# Mutating an antibody Fv against a thioredoxin-like protein

The target is a thioredoxin-like protein: MSYMLPHLHNGWQVDQAILSEEDRAIVIRFGHDWDPTCMKMDEVLYSIAEKVKNFAVIYLVDITEVPDFNKMYELYDPCTVMFFFRNKHIMIDLGTGNNNKINWTMEDKQEMIDIVETVYRGARKGRGLVVSPKDYSTKYRY

The starting binder is an antibody Fv: VH: QITLKESGPTLVKPTQTLTLTCTVSGFSLTEERVNWIRQPPGKALEWLGVIKRKGSPKYNAAFMSRLTITKDNSKNQVVLTMNNMDPVDTATYYCARPLDSHGFLIFAYWGQGTLVTVSS VL: DIQMTQSPSSLSASVGDRVTITCKASQDIKDDLAWYQQKPGKAPKLLIYDASLRATGVPDRFSGSGYGTDFTFTISSLQPEDIATYFCQQTYIYPATFGQGTKLEIK

Predicted starting complex, target first:
Amino acid sequence: MSYMLPHLHNGWQVDQAILSEEDRAIVIRFGHDWDPTCMKMDEVLYSIAEKVKNFAVIYLVDITEVPDFNKMYELYDPCTVMFFFRNKHIMIDLGTGNNNKINWTMEDKQEMIDIVETVYRGARKGRGLVVSPKDYSTKYRY
Amino acid sequence: QITLKESGPTLVKPTQTLTLTCTVSGFSLTEERVNWIRQPPGKALEWLGVIKRKGSPKYNAAFMSRLTITKDNSKNQVVLTMNNMDPVDTATYYCARPLDSHGFLIFAYWGQGTLVTVSS
Amino acid sequence: DIQMTQSPSSLSASVGDRVTITCKASQDIKDDLAWYQQKPGKAPKLLIYDASLRATGVPDRFSGSGYGTDFTFTISSLQPEDIATYFCQQTYIYPATFGQGTKLEIK
């Protein structure tokens, strides 16, 4: 389902996307459409896109095509999901020890909706760090 | 002191276009958004839409086919245009400003409202 | 759209009474709920936001609580100037949606 989500093709487009939304969270999946881990994540992201459209926008970024952020965000995993609001990277405490990103395959659609919602609600209230409604420490450790 | 004041016609015939102006003071339209909200007599408030800081509007889907919200930052004016008025559109129309950029759906400042009657 | 349902639609109470009004959202809105007071012929006035936070200048006899779908607004000791219609609004997501209101009268 990766081809059904909007793609950003250079660093300028990524910067503009992060700046573009006054009221919605920006969700960016960094990776490759052909990677099996990204394919699973992108299926979840596509399936929720309409349900979250009033508070989030979802973009895909190929980390070879757009290498600009790789060192900065340590994009060395096959699939990475990050959150932004009003030009700020929003951190989320998932219990994994990595508050900057989701770097595993989230297979549960409702869990992803809940995470995106938590980011939106906390960020619009001025928080740079939110706490995930579910603790992932028992399943995914950094 | 933050104020908002609605102005425009109080009587409109069916099928005509309503134009209302919200004049604001005490804040800049480049810093805060302005919403339009109406209240039919004896009924719940209905959110119509918002004009955002950068001039992008967002509309309630129920009204978006006939609703336009614009602004002039230099005149401190926000303008509501609603086409094809019907007697069911009889309501008090308010403009409102949110609490702040974090509470952008929390309406802390309201105009006095203007009653618009739609009848033959 | 998220529907907001208030109870009761009208209410009579005496000065000094504790008054309670409830609001139910059609889906989970966490604590994203505001309460307004509207006196006859006047614009709404914000009393409570984020379910429990009083707006500036609002007397502490006004309070709110709740989380998820069920919310409560309370006036701890009713005063004569509290005659008004009270209504809730979800502040969770566009479009903003409002309860139908509760008309409060003094016996």

Binder residues are marked HC (heavy chain) or LC (light chain) and numbered sequentially along each chain. All structures and binding effects here are predicted by computation, not measured.

## The site

The site has two regions. In one, the target's loops present acidic Glu22 and Asp23 near basic Arg86, facing mainly the heavy chain. In the other, a helical stretch presents Glu117, Arg121, Arg124 and Lys125 to the light chain and CDR-H3.

Each candidate is built on and compared with the baseline, the best design so far.

## HC Arg33→Phe

HC Arg33, in CDR-H1, forms salt bridges with target Glu22 and Asp23 but lies near the like-charged Arg86. With phenylalanine here, predicted binding goes up, and the candidate becomes the baseline.

The ring rests against both acidic residues. HC Arg53 and Lys54 gain hydrogen bonds to the target, while the light chain loses a salt bridge and a hydrogen bond. Better packing and less repulsion probably outweigh the lost charge pairs.

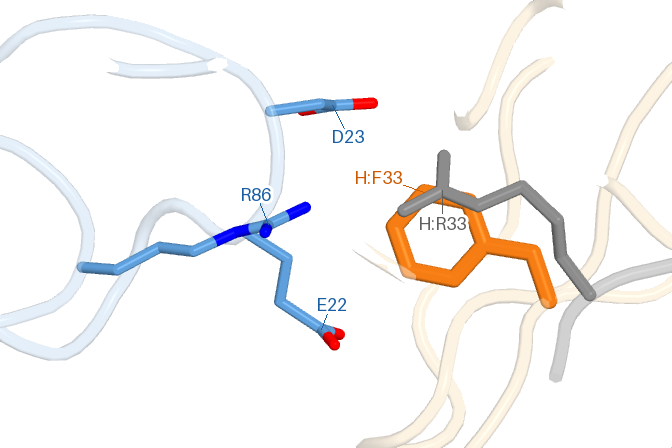
HC Arg33→Phe, with the old side chain gray, the new one orange, and target Glu22, Asp23 and Arg86 blue. The close-ups each come from a single predicted structure, whose polar contacts are dashed; the text follows the consensus of the predictions, so the two can differ.

## HC Glu32→Tyr and HC Arg53→Met

HC Glu32, in CDR-H1, has no steady target contact. HC Arg53, in CDR-H2, pairs with target Glu22 and also sits near Arg86. Carrying both mutations, the modelled complex appears more stable, so both enter the baseline.

HC Tyr32 finds no steady contact either. HC Met53 keeps a backbone hydrogen bond to target Glu22 and packs against Glu22 and Arg86. Removing another repulsive charge is a plausible explanation, but neither mutation is tested alone.

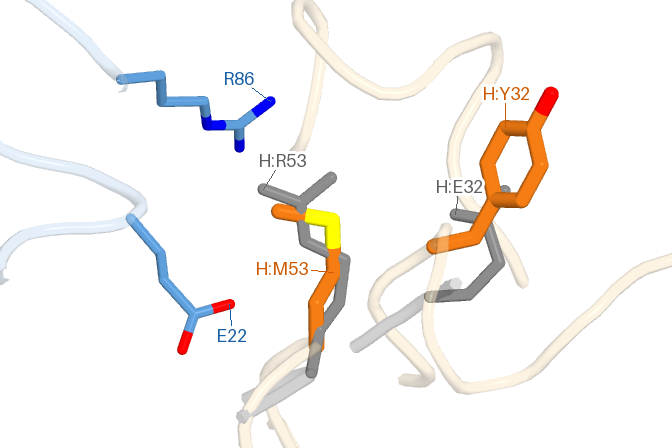
HC Arg53→Met and HC Glu32→Tyr, with target Glu22 and Arg86.

## HC Lys54→Asn

HC Lys54, in CDR-H2, hydrogen-bonds to the backbone of target Leu19 and meets Glu22 through packing and a backbone hydrogen bond. The predicted effect of asparagine is neutral, and the baseline stays.

The contacts with target Glu22 survive and the bond to Leu19 goes, suggesting that the latter adds little.

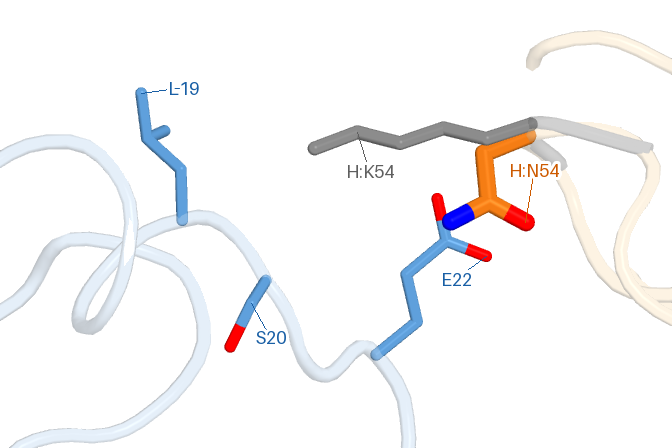
HC Lys54→Asn, with target Leu19, Ser20 and Glu22.

## HC Lys52→Asn

HC Lys52, also in CDR-H2, lies against target Glu22 and Asp23 and forms a salt bridge with Asp23. With asparagine, the interaction is expected to be strongly disfavoured, and lysine is retained.

The shorter, neutral side chain hydrogen-bonds to target Glu22 but loses Asp23. That bond seems a poor replacement for the charge pair.

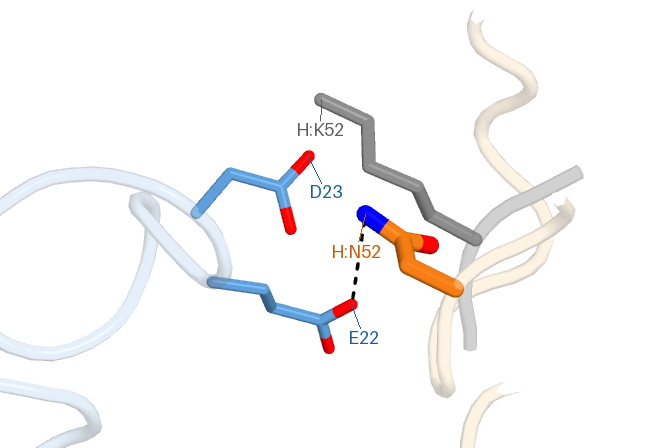
HC Lys52→Asn, with target Glu22 and Asp23.

## LC Tyr94→Gln

LC Tyr94, in CDR-L3, packs against target Asp23 and hydrogen-bonds to it. Glutamine leaves predicted binding flat and is not kept.

It only grazes target Asp23, while LC Ile93 gains packing against target Asn54 and Phe55. The changes may offset each other, or the tyrosine contact may be minor.

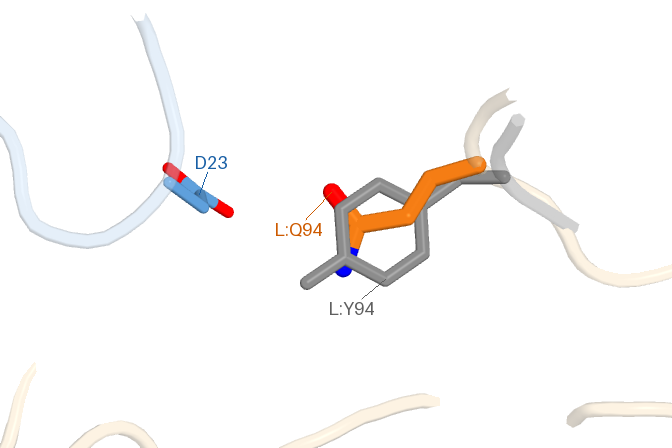
LC Tyr94→Gln, with target Asp23.

## LC Lys30→Asn

LC Lys30, in CDR-L1, rests against target Arg121. With asparagine, the computed complex appears about as stable as the baseline, which stands.

LC Asn30 adds a hydrogen bond to target Arg121, and CDR-L3 gains contacts with target Tyr120. However, LC Asp31 loses its salt bridge to target Arg121, so gains and losses plausibly cancel.

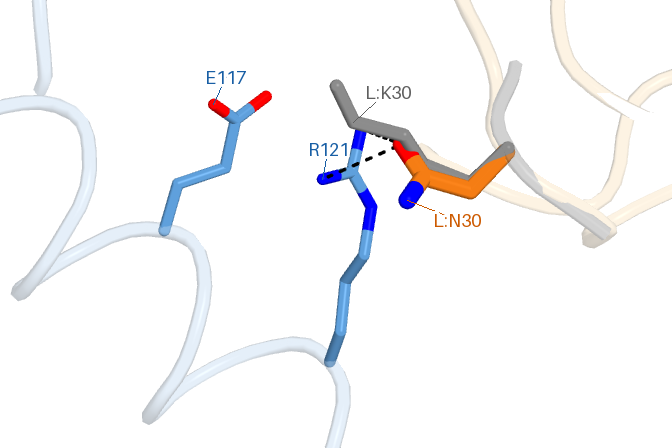
LC Lys30→Asn, with target Glu117 and Arg121.

## LC Thr91→Val

LC Thr91, in CDR-L3, hydrogen-bonds through its backbone to target Arg124. The computed call on valine is neutral, so threonine remains.

The bond persists. Valine has nearly the same shape, and a backbone contact needs no side-chain hydroxyl, which probably explains the tolerance.

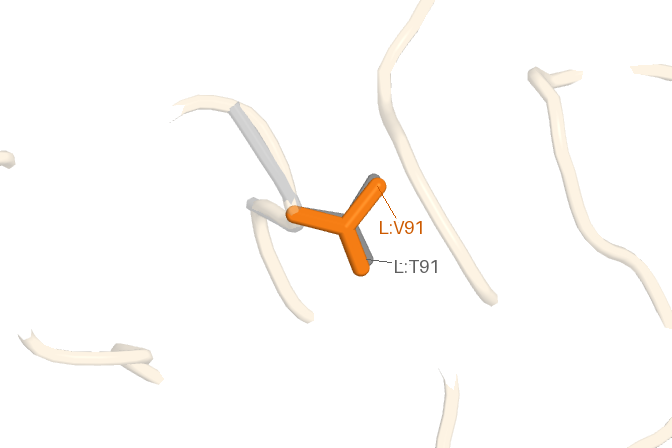
LC Thr91→Val, with no target residue near enough to be drawn.

## LC Asp31→Glu

LC Asp31, in CDR-L1, forms salt bridges with target Arg121 and Lys125. Under this mutation, the interaction is predicted to be essentially unaffected, and the baseline is unchanged.

Glutamate makes both bridges too. With the charge preserved, the position seems to accommodate an extra methylene group.

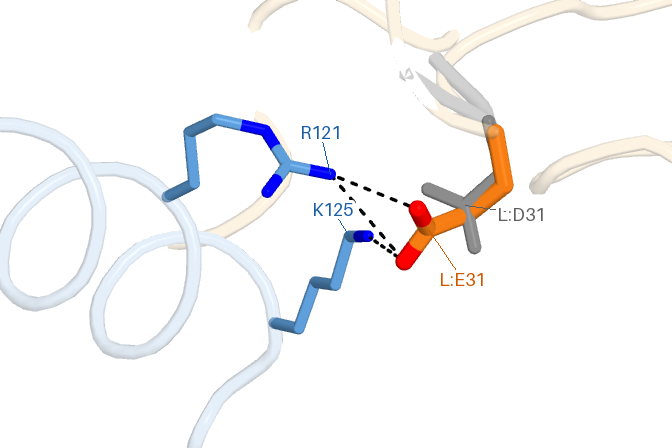
LC Asp31→Glu, with target Arg121 and Lys125.

## HC Leu105→Trp and LC Asp32→Tyr

HC Leu105, in CDR-H3, only brushes target Arg124. LC Asp32, in CDR-L1, forms salt bridges with target Arg121, Arg124 and Lys125. With both mutations, predicted binding falls sharply, and the pair is dropped.

The complex cannot be modelled reliably, so its contacts are unknown. Lost charge pairing, crowding by the large rings, or both could be responsible.

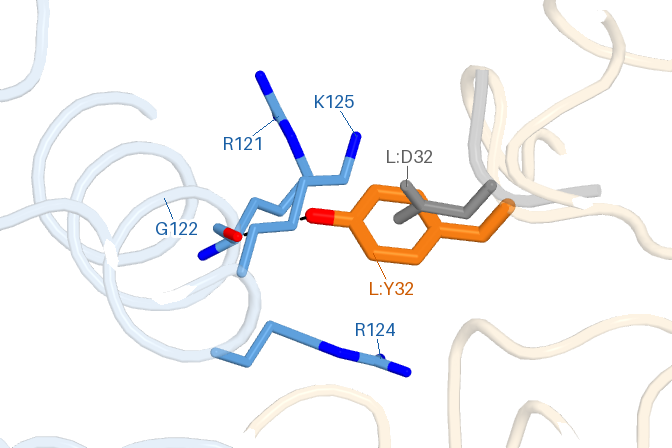
LC Asp32→Tyr, with target Arg121, Gly122, Arg124 and Lys125.

## HC Phe33→Glu

HC Phe33 packs against target Glu22 and Asp23. Carrying glutamate, the complex is predicted to be much less stable, so phenylalanine stays.

No dependable binding geometry emerges. The mutation removes the ring and would place a carboxylate beside two others, making lost packing and repulsion the likely causes.

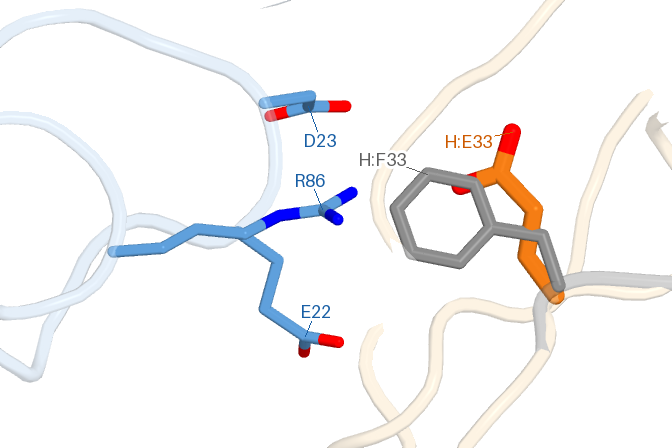
HC Phe33→Glu laid onto the baseline's pose, with target Glu22, Asp23 and Arg86.

## HC Met53→His

HC Met53 touches target Glu22 and Arg86, with a backbone hydrogen bond to Glu22. The prediction for histidine is unfavourable, and methionine is retained.

Histidine touches both residues but loses that bond, while HC Gly55 and Ser56 gain bonds to target Glu22. The rigid ring may fit less well than flexible methionine and shift the loop.

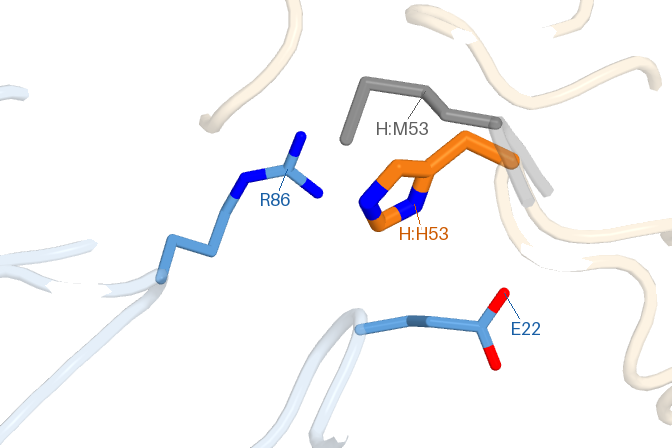
HC Met53→His, with target Glu22 and Arg86.

## HC Phe33→Thr and LC Tyr94→Arg

HC Phe33 lies against target Glu22 and Asp23, and LC Tyr94 touches and hydrogen-bonds to that same aspartate. In this candidate, the interaction is expected to be heavily disfavoured, and neither mutation is kept.

LC Arg94 forms a salt bridge with target Asp23, but HC Thr33 hardly reaches target Glu22, and HC Phe104 loses its packing against target Asp23. Lost packing may outweigh the new bridge, although this candidate cannot separate the two mutations.

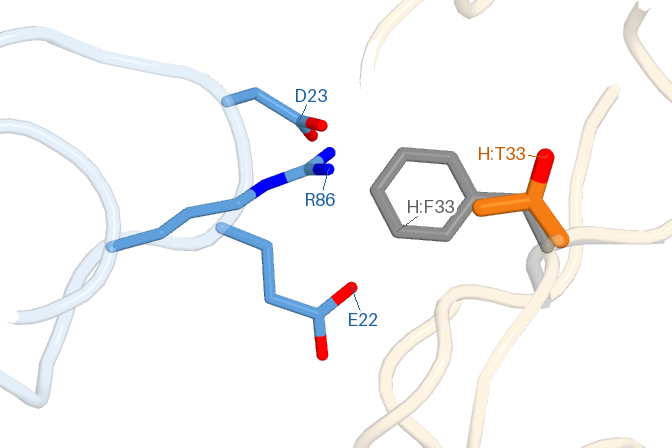
HC Phe33→Thr in the double mutant, with target Glu22, Asp23 and Arg86.

## LC Asp32→Gln

LC Asp32 pairs with the target's basic cluster of Arg121, Arg124 and Lys125. Glutamine sends predicted binding far below the baseline, so aspartate stays.

The binder cannot be placed with confidence. Both candidates that neutralize this position fare badly, which suggests that its charge matters, though both also add bulk.

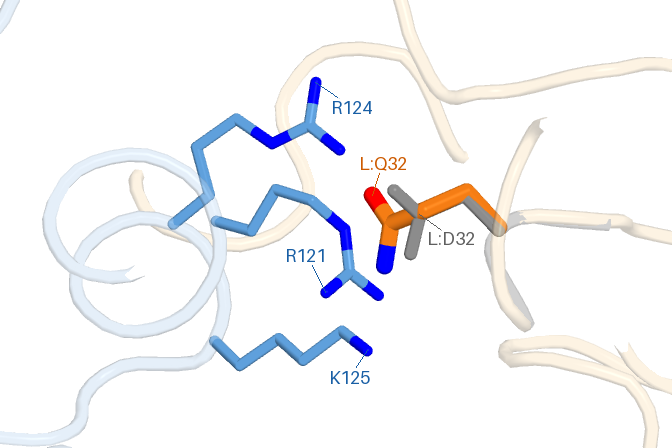
LC Asp32→Gln laid onto the baseline's pose, with target Arg121, Arg124 and Lys125.

## HC Phe33→Thr

Here the only change is to the HC Phe33 ring, which covers target Glu22 and Asp23. With threonine, the modelled complex appears far less stable, and the baseline holds.

HC Thr33 makes no lasting contact, and LC Tyr94 loses its hydrogen bond to target Asp23. This mutation alone could therefore explain the loss seen when it is paired with LC Tyr94→Arg. Being uncharged is apparently not enough here without the ring's packing.

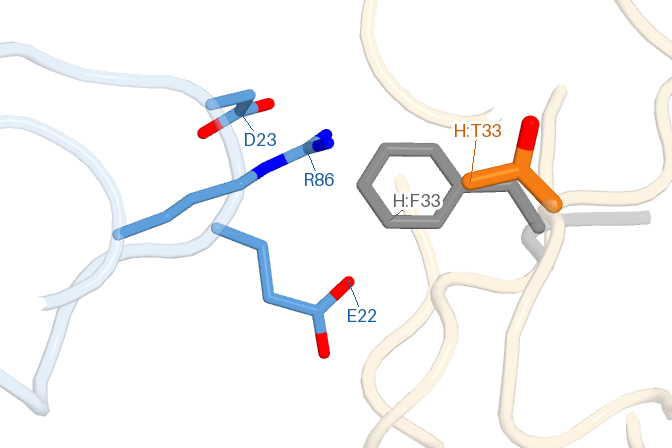
HC Phe33→Thr alone, with target Glu22, Asp23 and Arg86.

## HC Gly103→Asn

HC Gly103, in CDR-H3, shares a backbone-to-backbone hydrogen bond with target Arg124. The computed call on asparagine is favourable, and it joins the baseline.

That bond remains, and the new side chain adds no contact. Elsewhere, LC Lys30 regains a salt bridge with target Glu117, and LC Ile93 packs against target Asn54 and Phe55, while HC His102, LC Asp50 and LC Tyr94 each lose a contact. The interface may settle differently, but the contacts do not clearly explain the gain.

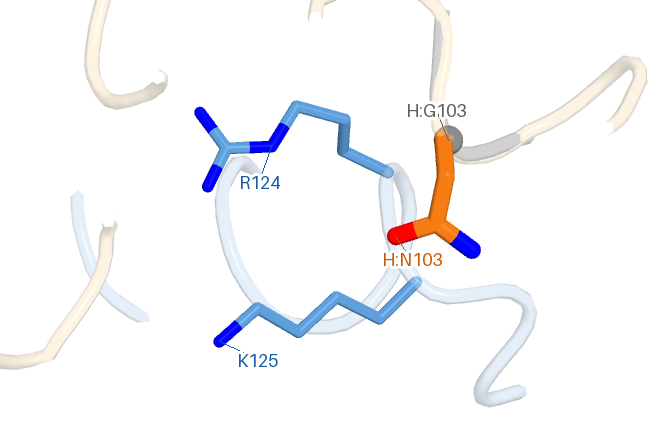
HC Gly103→Asn, with target Arg124 and Lys125.

## The final design

The best design carries HC Glu32→Tyr, Arg33→Phe, Arg53→Met and Gly103→Asn, with the light chain unchanged. It is predicted to bind far better than the start.

Its sequence is: VH: QITLKESGPTLVKPTQTLTLTCTVSGFSLTEYFVNWIRQPPGKALEWLGVIKMKGSPKYNAAFMSRLTITKDNSKNQVVLTMNNMDPVDTATYYCARPLDSHNFLIFAYWGQGTLVTVSS VL: DIQMTQSPSSLSASVGDRVTITCKASQDIKDDLAWYQQKPGKAPKLLIYDASLRATGVPDRFSGSGYGTDFTFTISSLQPEDIATYFCQQTYIYPATFGQGTKLEIK

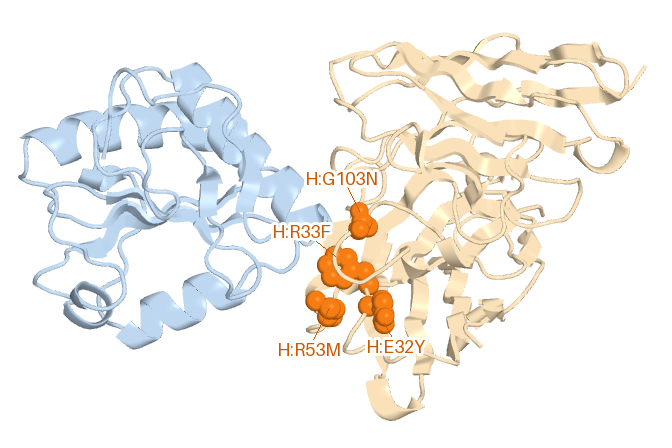
The final complex, with the target pale blue, the binder pale orange, and side chains that differ from the start as orange spheres.

## What this target wants from a binder

Around target Glu22, Asp23 and Arg86, the predictions favour nonpolar packing with selectively placed charge. Phenylalanine is preferred at HC 33 over arginine, glutamate or threonine, and methionine at HC 53 over histidine. Positive charge is favoured at HC Lys52, which pairs with target Asp23, but seems best avoided close to target Arg86.

At the basic helix, the predictions favour aspartate at LC 32, accompanied by acidic side chains at LC 31 and LC 50, the latter untested. Asparagine is preferred to glycine at HC 103, whose backbone bonds to target Arg124.

HC 54 and LC 30, 31, 91 and 94 each tolerate the one substitution tested there alone. Among the positions varied, HC Phe33, HC Lys52 and LC Asp32 appear to carry the interface, and the predictions argue most strongly against giving up that ring or either charge.